Interviewer: A phenylalanine on one of the target's loops offers its ring to several binder side chains. The target is an SDR family NAD(P)-dependent oxidoreductase from Bacillota: MNEKKYAVVTGSTKGIGKAIATKLLIEGYFVFVNYAQDEEAAAEFLKEMSGFKNQIHMIKCELASSESVSRFAIEVLKITKTIDCLVLNVGATDRTTFFSIDSKKWNYVMDVCLNAPFFLIQKLGMSLRPNRGNIIFIGSILGEYPHAFSLAYSVSKAAVHQMAKCLVKEFAPMGITVNAIAPGFVETPWQAQKSDDIKESIKSKIALHRFAEPEEVAELCWHVINNRYINGSILEISGGYCYK

The starting design is a 94-residue minibinder: GIQELYDSMNEWEKKAFRDFMDALEKNGKTLDELADMLRKDPHKNPELVKKAGKFFEFMHPEYFMDSDGFDVNNPDDLDALIEFLQYLAALFRQ

Here is the predicted structure of the unmutated complex.
Amino acid sequence: MNEKKYAVVTGSTKGIGKAIATKLLIEGYFVFVNYAQDEEAAAEFLKEMSGFKNQIHMIKCELASSESVSRFAIEVLKITKTIDCLVLNVGATDRTTFFSIDSKKWNYVMDVCLNAPFFLIQKLGMSLRPNRGNIIFIGSILGEYPHAFSLAYSVSKAAVHQMAKCLVKEFAPMGITVNAIAPGFVETPWQAQKSDDIKESIKSKIALHRFAEPEEVAELCWHVINNRYINGSILEISGGYCYK
Amino acid sequence: GIQELYDSMNEWEKKAFRDFMDALEKNGKTLDELADMLRKDPHKNPELVKKAGKFFEFMHPEYFMDSDGFDVNNPDDLDALIEFLQYLAALFRQ
């Protein structure tokens, strides 16, 4: 009998995914940590998390096709037949303008942000059943609110939010919950490199006048895991962006 | 029009707008001429492009949510800046 709790967190060597993986490691989970290409971030993660090395399985996989998802799922299932939590955090940034985006770029964003999460749930969703686990999508406020430029990411995140709601009916008979977390601006390395005046301008549009820490998003994720009445929710965590 | 857009700006956006418009005037260029320059040779006037890019960053923070800012070497950022400049030019013509 496997007494250990298992979590899959995609895109988890940096940013929000790293904060979620770290929280789960601290709480005693065995965590499947995923990255696509960034070997430096993966190495830094392992160095930083050296005290949790027996709780980590690293999987290098670009989750962008049904074939890559199948390979990823096989690696997970070699270690454990059951998981307790599936966090779908991988995203592809796309900033191509409406009239310039071609089908390859559009399809890639959809494959990474929407299709791969769907296929991964198909492959691993039944593994959540024995422990009545959780499916958590990391969406975005960009899936809820319109903005100029780059539609593929925003549309994919809106679709992810709707997919979370739709999957409730599929997983309810198994006692599995399905939710999405929709962050706003979060203190990440990308934000740290912005000039102070840019950051102050953005903060002035946030009711709380600051960016979220990645750990605040991870804490919400932890509450979603433990509060089993939360189901079918799109949980915005933006500090009140666009409400100021 | 352009006055409506300006009135909607916060203090940092207004400063970036004025800095950009001053640089544009100093270089004797219209918004449309800058857009054409970016299509042909985006490195020709790096200081003017820097100010345009910075104003763009202020006005569209969501576009840059998962990046470190405007990058003149990124073709997508250039295309987006060109579209932004054309939008501004249209507002001035009203």

How do they meet?

Designer: That ring is the target's Phe149. A long binder loop runs past it, while flanking helices reach the target's Arg95 on one side and its Asp197 to Lys205 stretch on the other. All structures and outcomes here are computed predictions, untested by experiment.

Interviewer: The first step pairs K54Y with D76Y. The binder's Lys54 makes a salt bridge with the target's Asp197, and its Asp76 makes one with Lys105 while touching Arg95 and Thr96.

Designer: Predicted binding is essentially unchanged. Tyr54 hydrogen-bonds to Ser195 and touches Ile198, while Tyr76 rests on Arg95 and Thr96. New contacts, and removing a negative charge near Asp94, may offset the lost salt bridges. Neither change is kept.

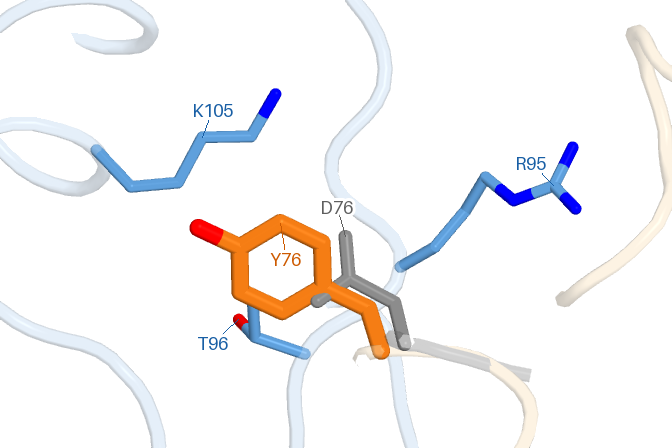
D76Y near the target's Arg95, Thr96 and Lys105, with the old side chain gray, the new one orange and target residues blue. Only one of the repeated predictions is pictured each time, with dashes for its possible hydrogen bonds; the description keeps to bonds found in a majority of the models.

Interviewer: What about H60E? This loop histidine lies against the target's Phe149.

Designer: Predicted binding stays about level. Glutamate touches the same ring, so histidine seems to offer nothing special, though it stays.

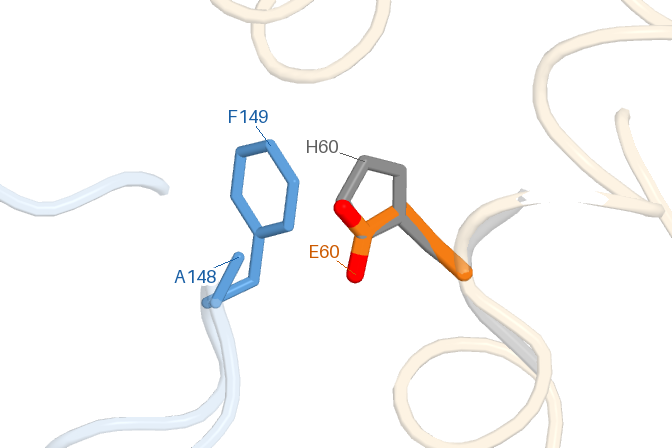
H60E beside the target's Ala148 and Phe149.

Interviewer: P61G replaces the neighboring proline, which sits on the target's Phe185 and Ile202.

Designer: That gives a poorer predicted binder. Glycine only grazes Phe185. Losing the ring probably costs both nonpolar contact and loop stiffness.

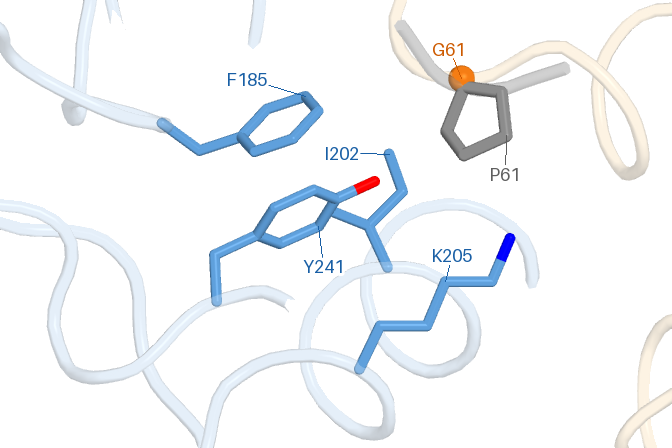
P61G with the target's Phe185, Ile202, Lys205 and Tyr241.

Interviewer: And F58D, in the binder's fourth helix? Phe58 covers the target's Asp197, Ile198 and Ser201.

Designer: Predicted binding is reduced. Asp58 gives up that packing and makes only a backbone hydrogen bond to Lys205. A carboxylate likely suits neither the greasy Ile198 nor the acidic Asp197.

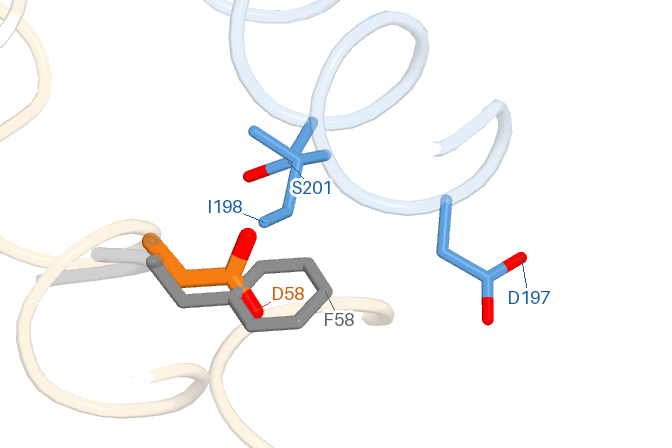
F58D by the target's Asp197, Ile198 and Ser201.

Interviewer: D68P changes a loop aspartate that touches the target's Gln193.

Designer: The result is a better predicted binder and becomes the best design so far. Pro68 touches Trp190 as well as Gln193. The benefit may come from shedding the aspartate more than from the ring's added contact.

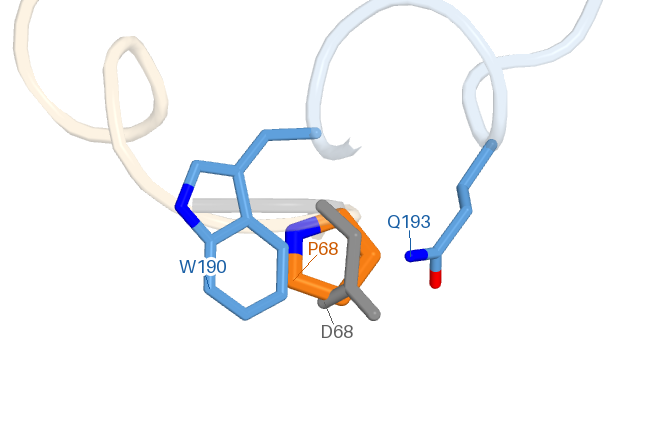
D68P next to the target's Trp190 and Gln193.

Interviewer: Then come E62D and E83D. The binder's Glu62 lies against the target's Leu142, His147 and Tyr241, hydrogen-bonding to the tyrosine. Glu83, in the fifth helix, brushes Thr97 and Phe149.

Designer: With both shortened, predicted binding is reduced. Asp62 keeps the hydrogen bond but loses its packing against Tyr241, and Asp83 hydrogen-bonds to Thr97. Position 62 may need the longer reach, but either change could be responsible.

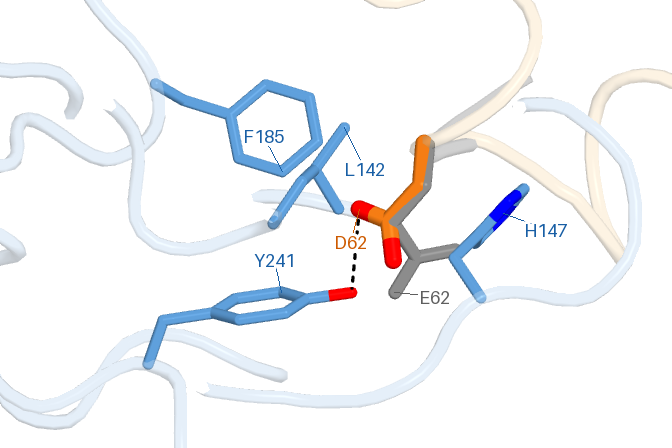
E62D among the target's Leu142, His147, Phe185 and Tyr241.

Interviewer: What of D66Q with E83I? The binder's Asp66 touches the target's Thr93, and Glu83 still has its faint contacts.

Designer: Predicted binding is improved, and both are carried forward. Gln66 keeps Thr93 and reaches Tyr153 with a hydrogen bond. Ile83 settles against Thr97 and Phe149. A longer polar arm and a nonpolar partner for the ring are both plausible gains, and their shares can't be separated.

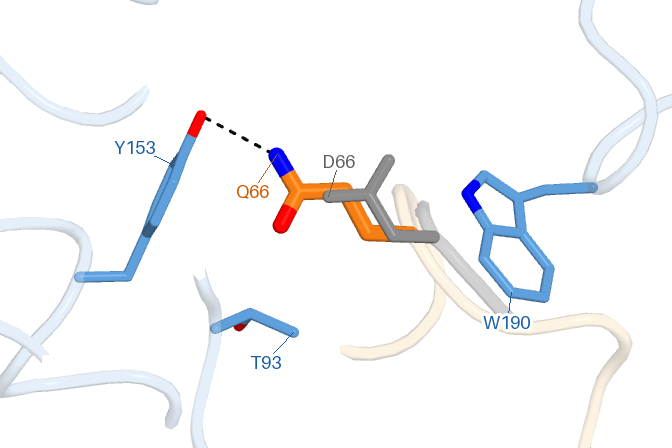
D66Q with the target's Thr93, Tyr153 and Trp190.

Interviewer: The next step combines F58L and N74D. Phe58 spans the target's Asp197, Ile198 and Ser201, while the loop residue Asn74 hardly reaches Arg95.

Designer: This is a better predicted binder, now the best design so far. Leu58 retains only Ile198, Asp74 forms a salt bridge with Arg95, and the binder's Phe64 also meets that arginine. The charge pair may help, though it isn't tested alone. Position 58 apparently needs no ring if it stays nonpolar.

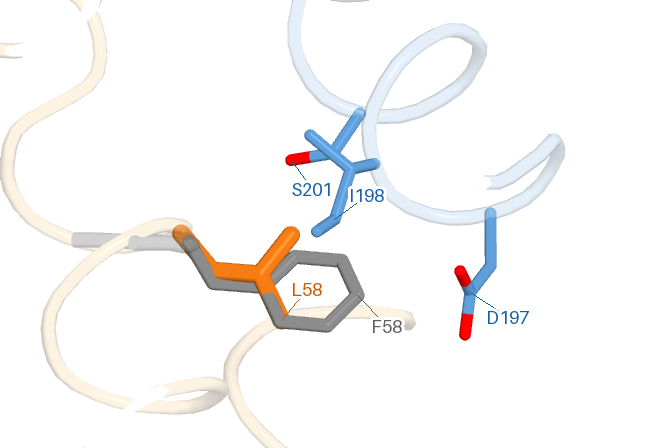
F58L facing the target's Asp197, Ile198 and Ser201.

Interviewer: How about A80E? Ala80, in the fifth helix, rests on the target's Phe149.

Designer: Predicted binding is sharply reduced. Glu80 touches Thr97 and Phe149, but the binder's Ile83 loses Phe149, and its Phe64 and Ser67 lose Arg95. The larger side chain seems to crowd its neighbors out of position.

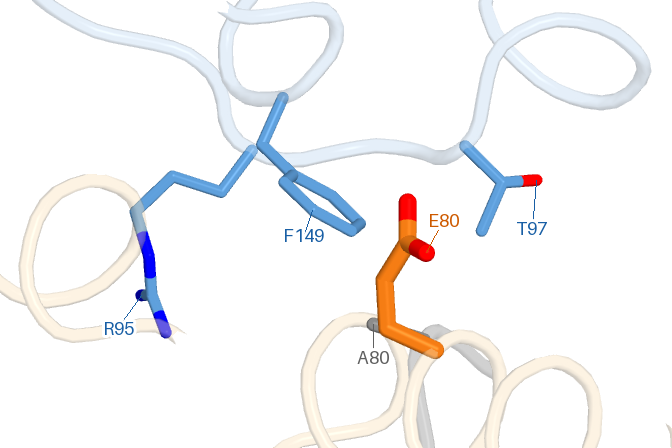
A80E near the target's Arg95, Thr97 and Phe149.

Interviewer: Q66I comes with A80I. Gln66 touches the target's Thr93 and hydrogen-bonds to Tyr153, and Ala80 has its Phe149 contact.

Designer: Together they make a far poorer predicted binder. Ile66 touches both partners but cannot make that hydrogen bond. Ile80 meets Thr97 and Phe149, while the binder's Tyr63 loses a backbone hydrogen bond to Arg95. Crowding at 80 would fit again, although the change at 66 may contribute.

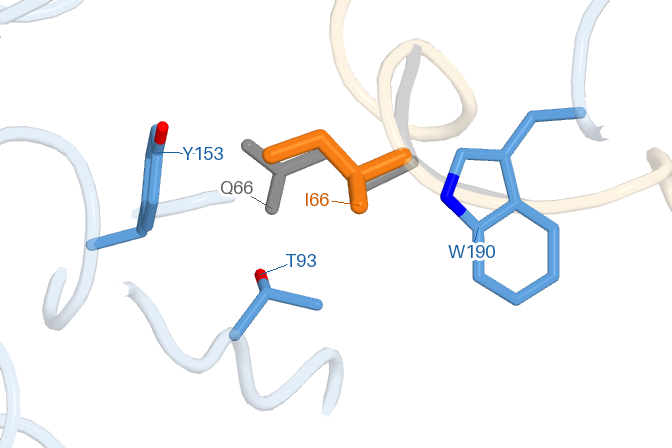
Q66I alongside the target's Thr93, Tyr153 and Trp190.

Interviewer: Y63S alters a loop tyrosine that lies against the target's Arg95, Phe149 and Ser150 and hydrogen-bonds with Arg95.

Designer: Here predicted binding is reduced. Serine still touches Arg95 and Phe149 and finds hydrogen bonds to the backbone of Ala148 and Phe149, but the Ser150 contact goes, as does Gln66's bond to Tyr153. The large ring probably fills this space and braces the loop.

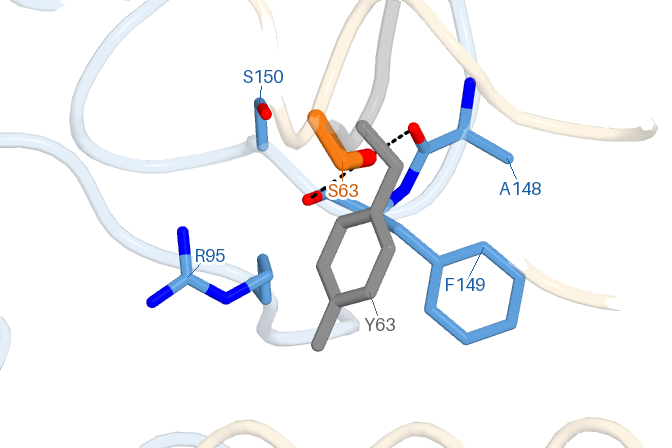
Y63S amid the target's Arg95, Ala148, Phe149 and Ser150.

Interviewer: And P75K? Pro75, in the fifth helix, has no lasting contact with the target.

Designer: Predicted binding is much the same. Lysine finds no steady partner either, which likely explains it. Proline stays.

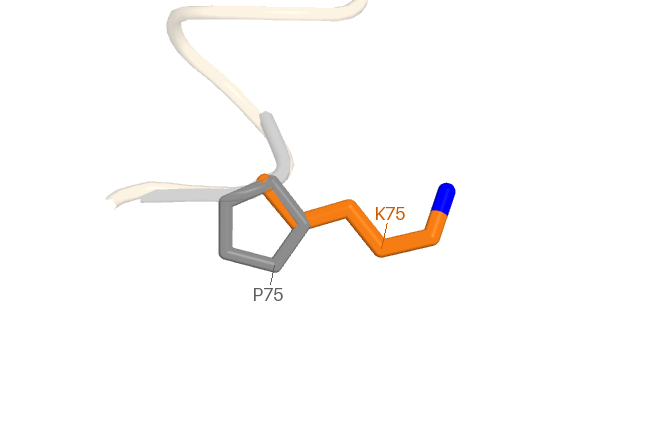
P75K, with no target residue close enough to draw.

Interviewer: P68G removes the ring that touches the target's Trp190 and Gln193.

Designer: Predicted binding holds about steady, and the change isn't adopted. Glycine merely skims Trp190, Gln193 and Lys194. That suggests the earlier gain came largely from removing aspartate.

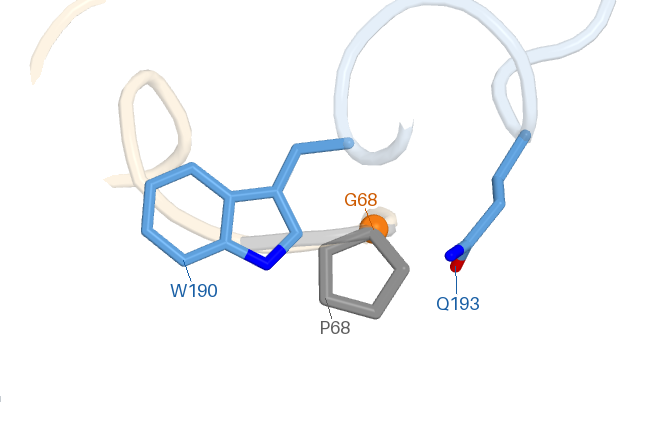
P68G by the target's Trp190 and Gln193.

Interviewer: What does A80Q do to the alanine resting on the target's Phe149?

Designer: It makes a much poorer predicted binder. Gln80 touches Thr97 and Phe149 and hydrogen-bonds to the Arg95 backbone, but the binder's Tyr63, Gln66 and Ser67 each lose a contact. Charged, nonpolar and neutral polar replacements have all accompanied large losses, which points to size.

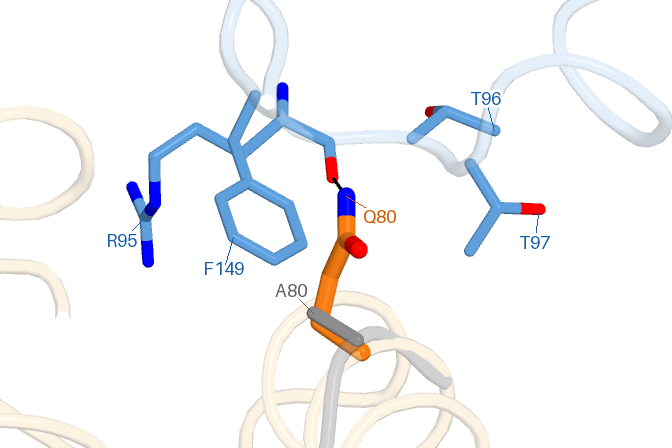
A80Q with the target's Arg95, Thr96, Thr97 and Phe149.

Interviewer: Now P68K joins D79M. Pro68 lies on the target's Trp190 and Gln193, and the helical Asp79 just brushes Thr97 and Ser100.

Designer: Predicted binding is about unchanged, so neither is kept. Lys68 touches only Gln193, and Met79 lies against Thr97. Both positions seem tolerant, unless opposing effects cancel.

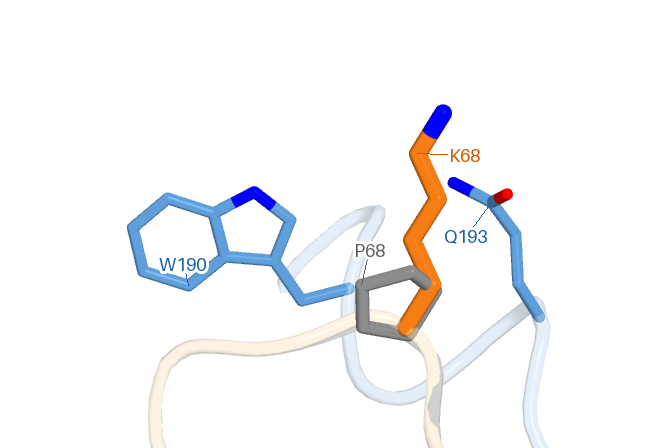
P68K beside the target's Trp190 and Gln193.

Interviewer: And Y87R? Tyr87, further along the fifth helix, makes no consistent target contact.

Designer: Predicted binding is improved, and the change is kept. Arg87 only grazes the target's Ala148 and Phe149, too little to explain the gain. The effect may be indirect, since the binder's Phe84 now meets Phe149, Met65 reaches Gly184, and Gln66 hydrogen-bonds to Thr93.

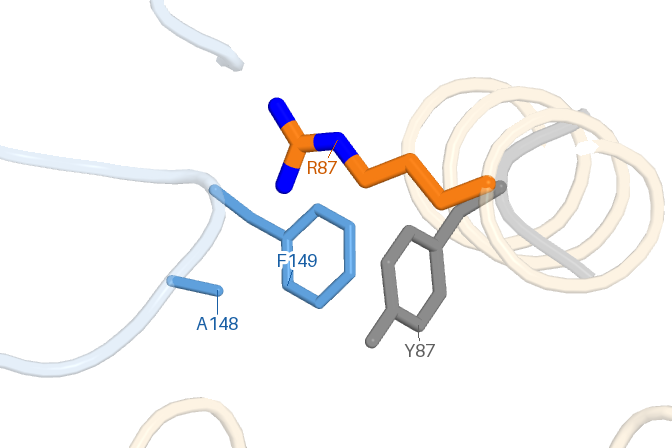
Y87R near the target's Ala148 and Phe149.

Interviewer: Which design is best overall?

Designer: The one carrying F58L, D66Q, D68P, N74D, E83I and Y87R. It is a far better predicted binder than the start, with a confidently modelled interface: GIQELYDSMNEWEKKAFRDFMDALEKNGKTLDELADMLRKDPHKNPELVKKAGKFFELMHPEYFMQSPGFDVNDPDDLDALIIFLQRLAALFRQ

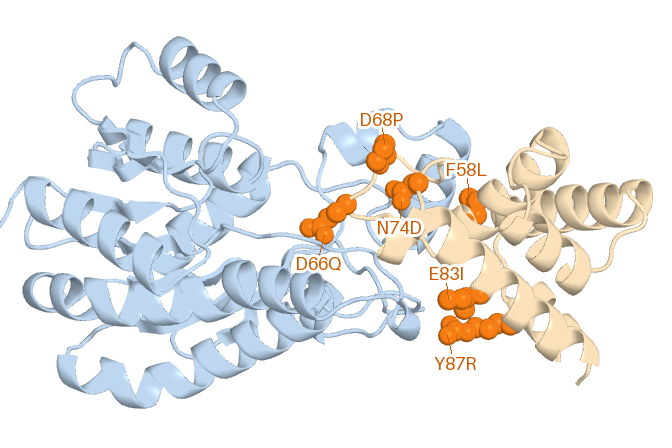
The final complex, with the target pale blue, the binder pale orange and side chains that differ from the start as orange spheres.

Interviewer: So what does this target want from a binder?

Designer: The predictions favor surrounding its Phe149 with a large ring at binder position 63, a small alanine at 80 and nonpolar neighbors such as Ile83 and Phe84. Arginine is favored over tyrosine at 87, for unclear reasons. The target's Arg95 takes acidic partners at 74 and 77.

In the binder's loop, they favor proline at 61 against the target's Ile202 and, less certainly, glutamate at 62 and glutamine at 66 for hydrogen bonds to Tyr241 and Tyr153. Position 58 suits a nonpolar side chain against Ile198. The binder's Trp12 and Met65 make broad contacts too, but are never varied.

Positions 60 and 75 look forgiving. The changes to avoid are aspartate at 58 or 68, glycine at 61, serine at 63 and, above all, a bulkier side chain at 80.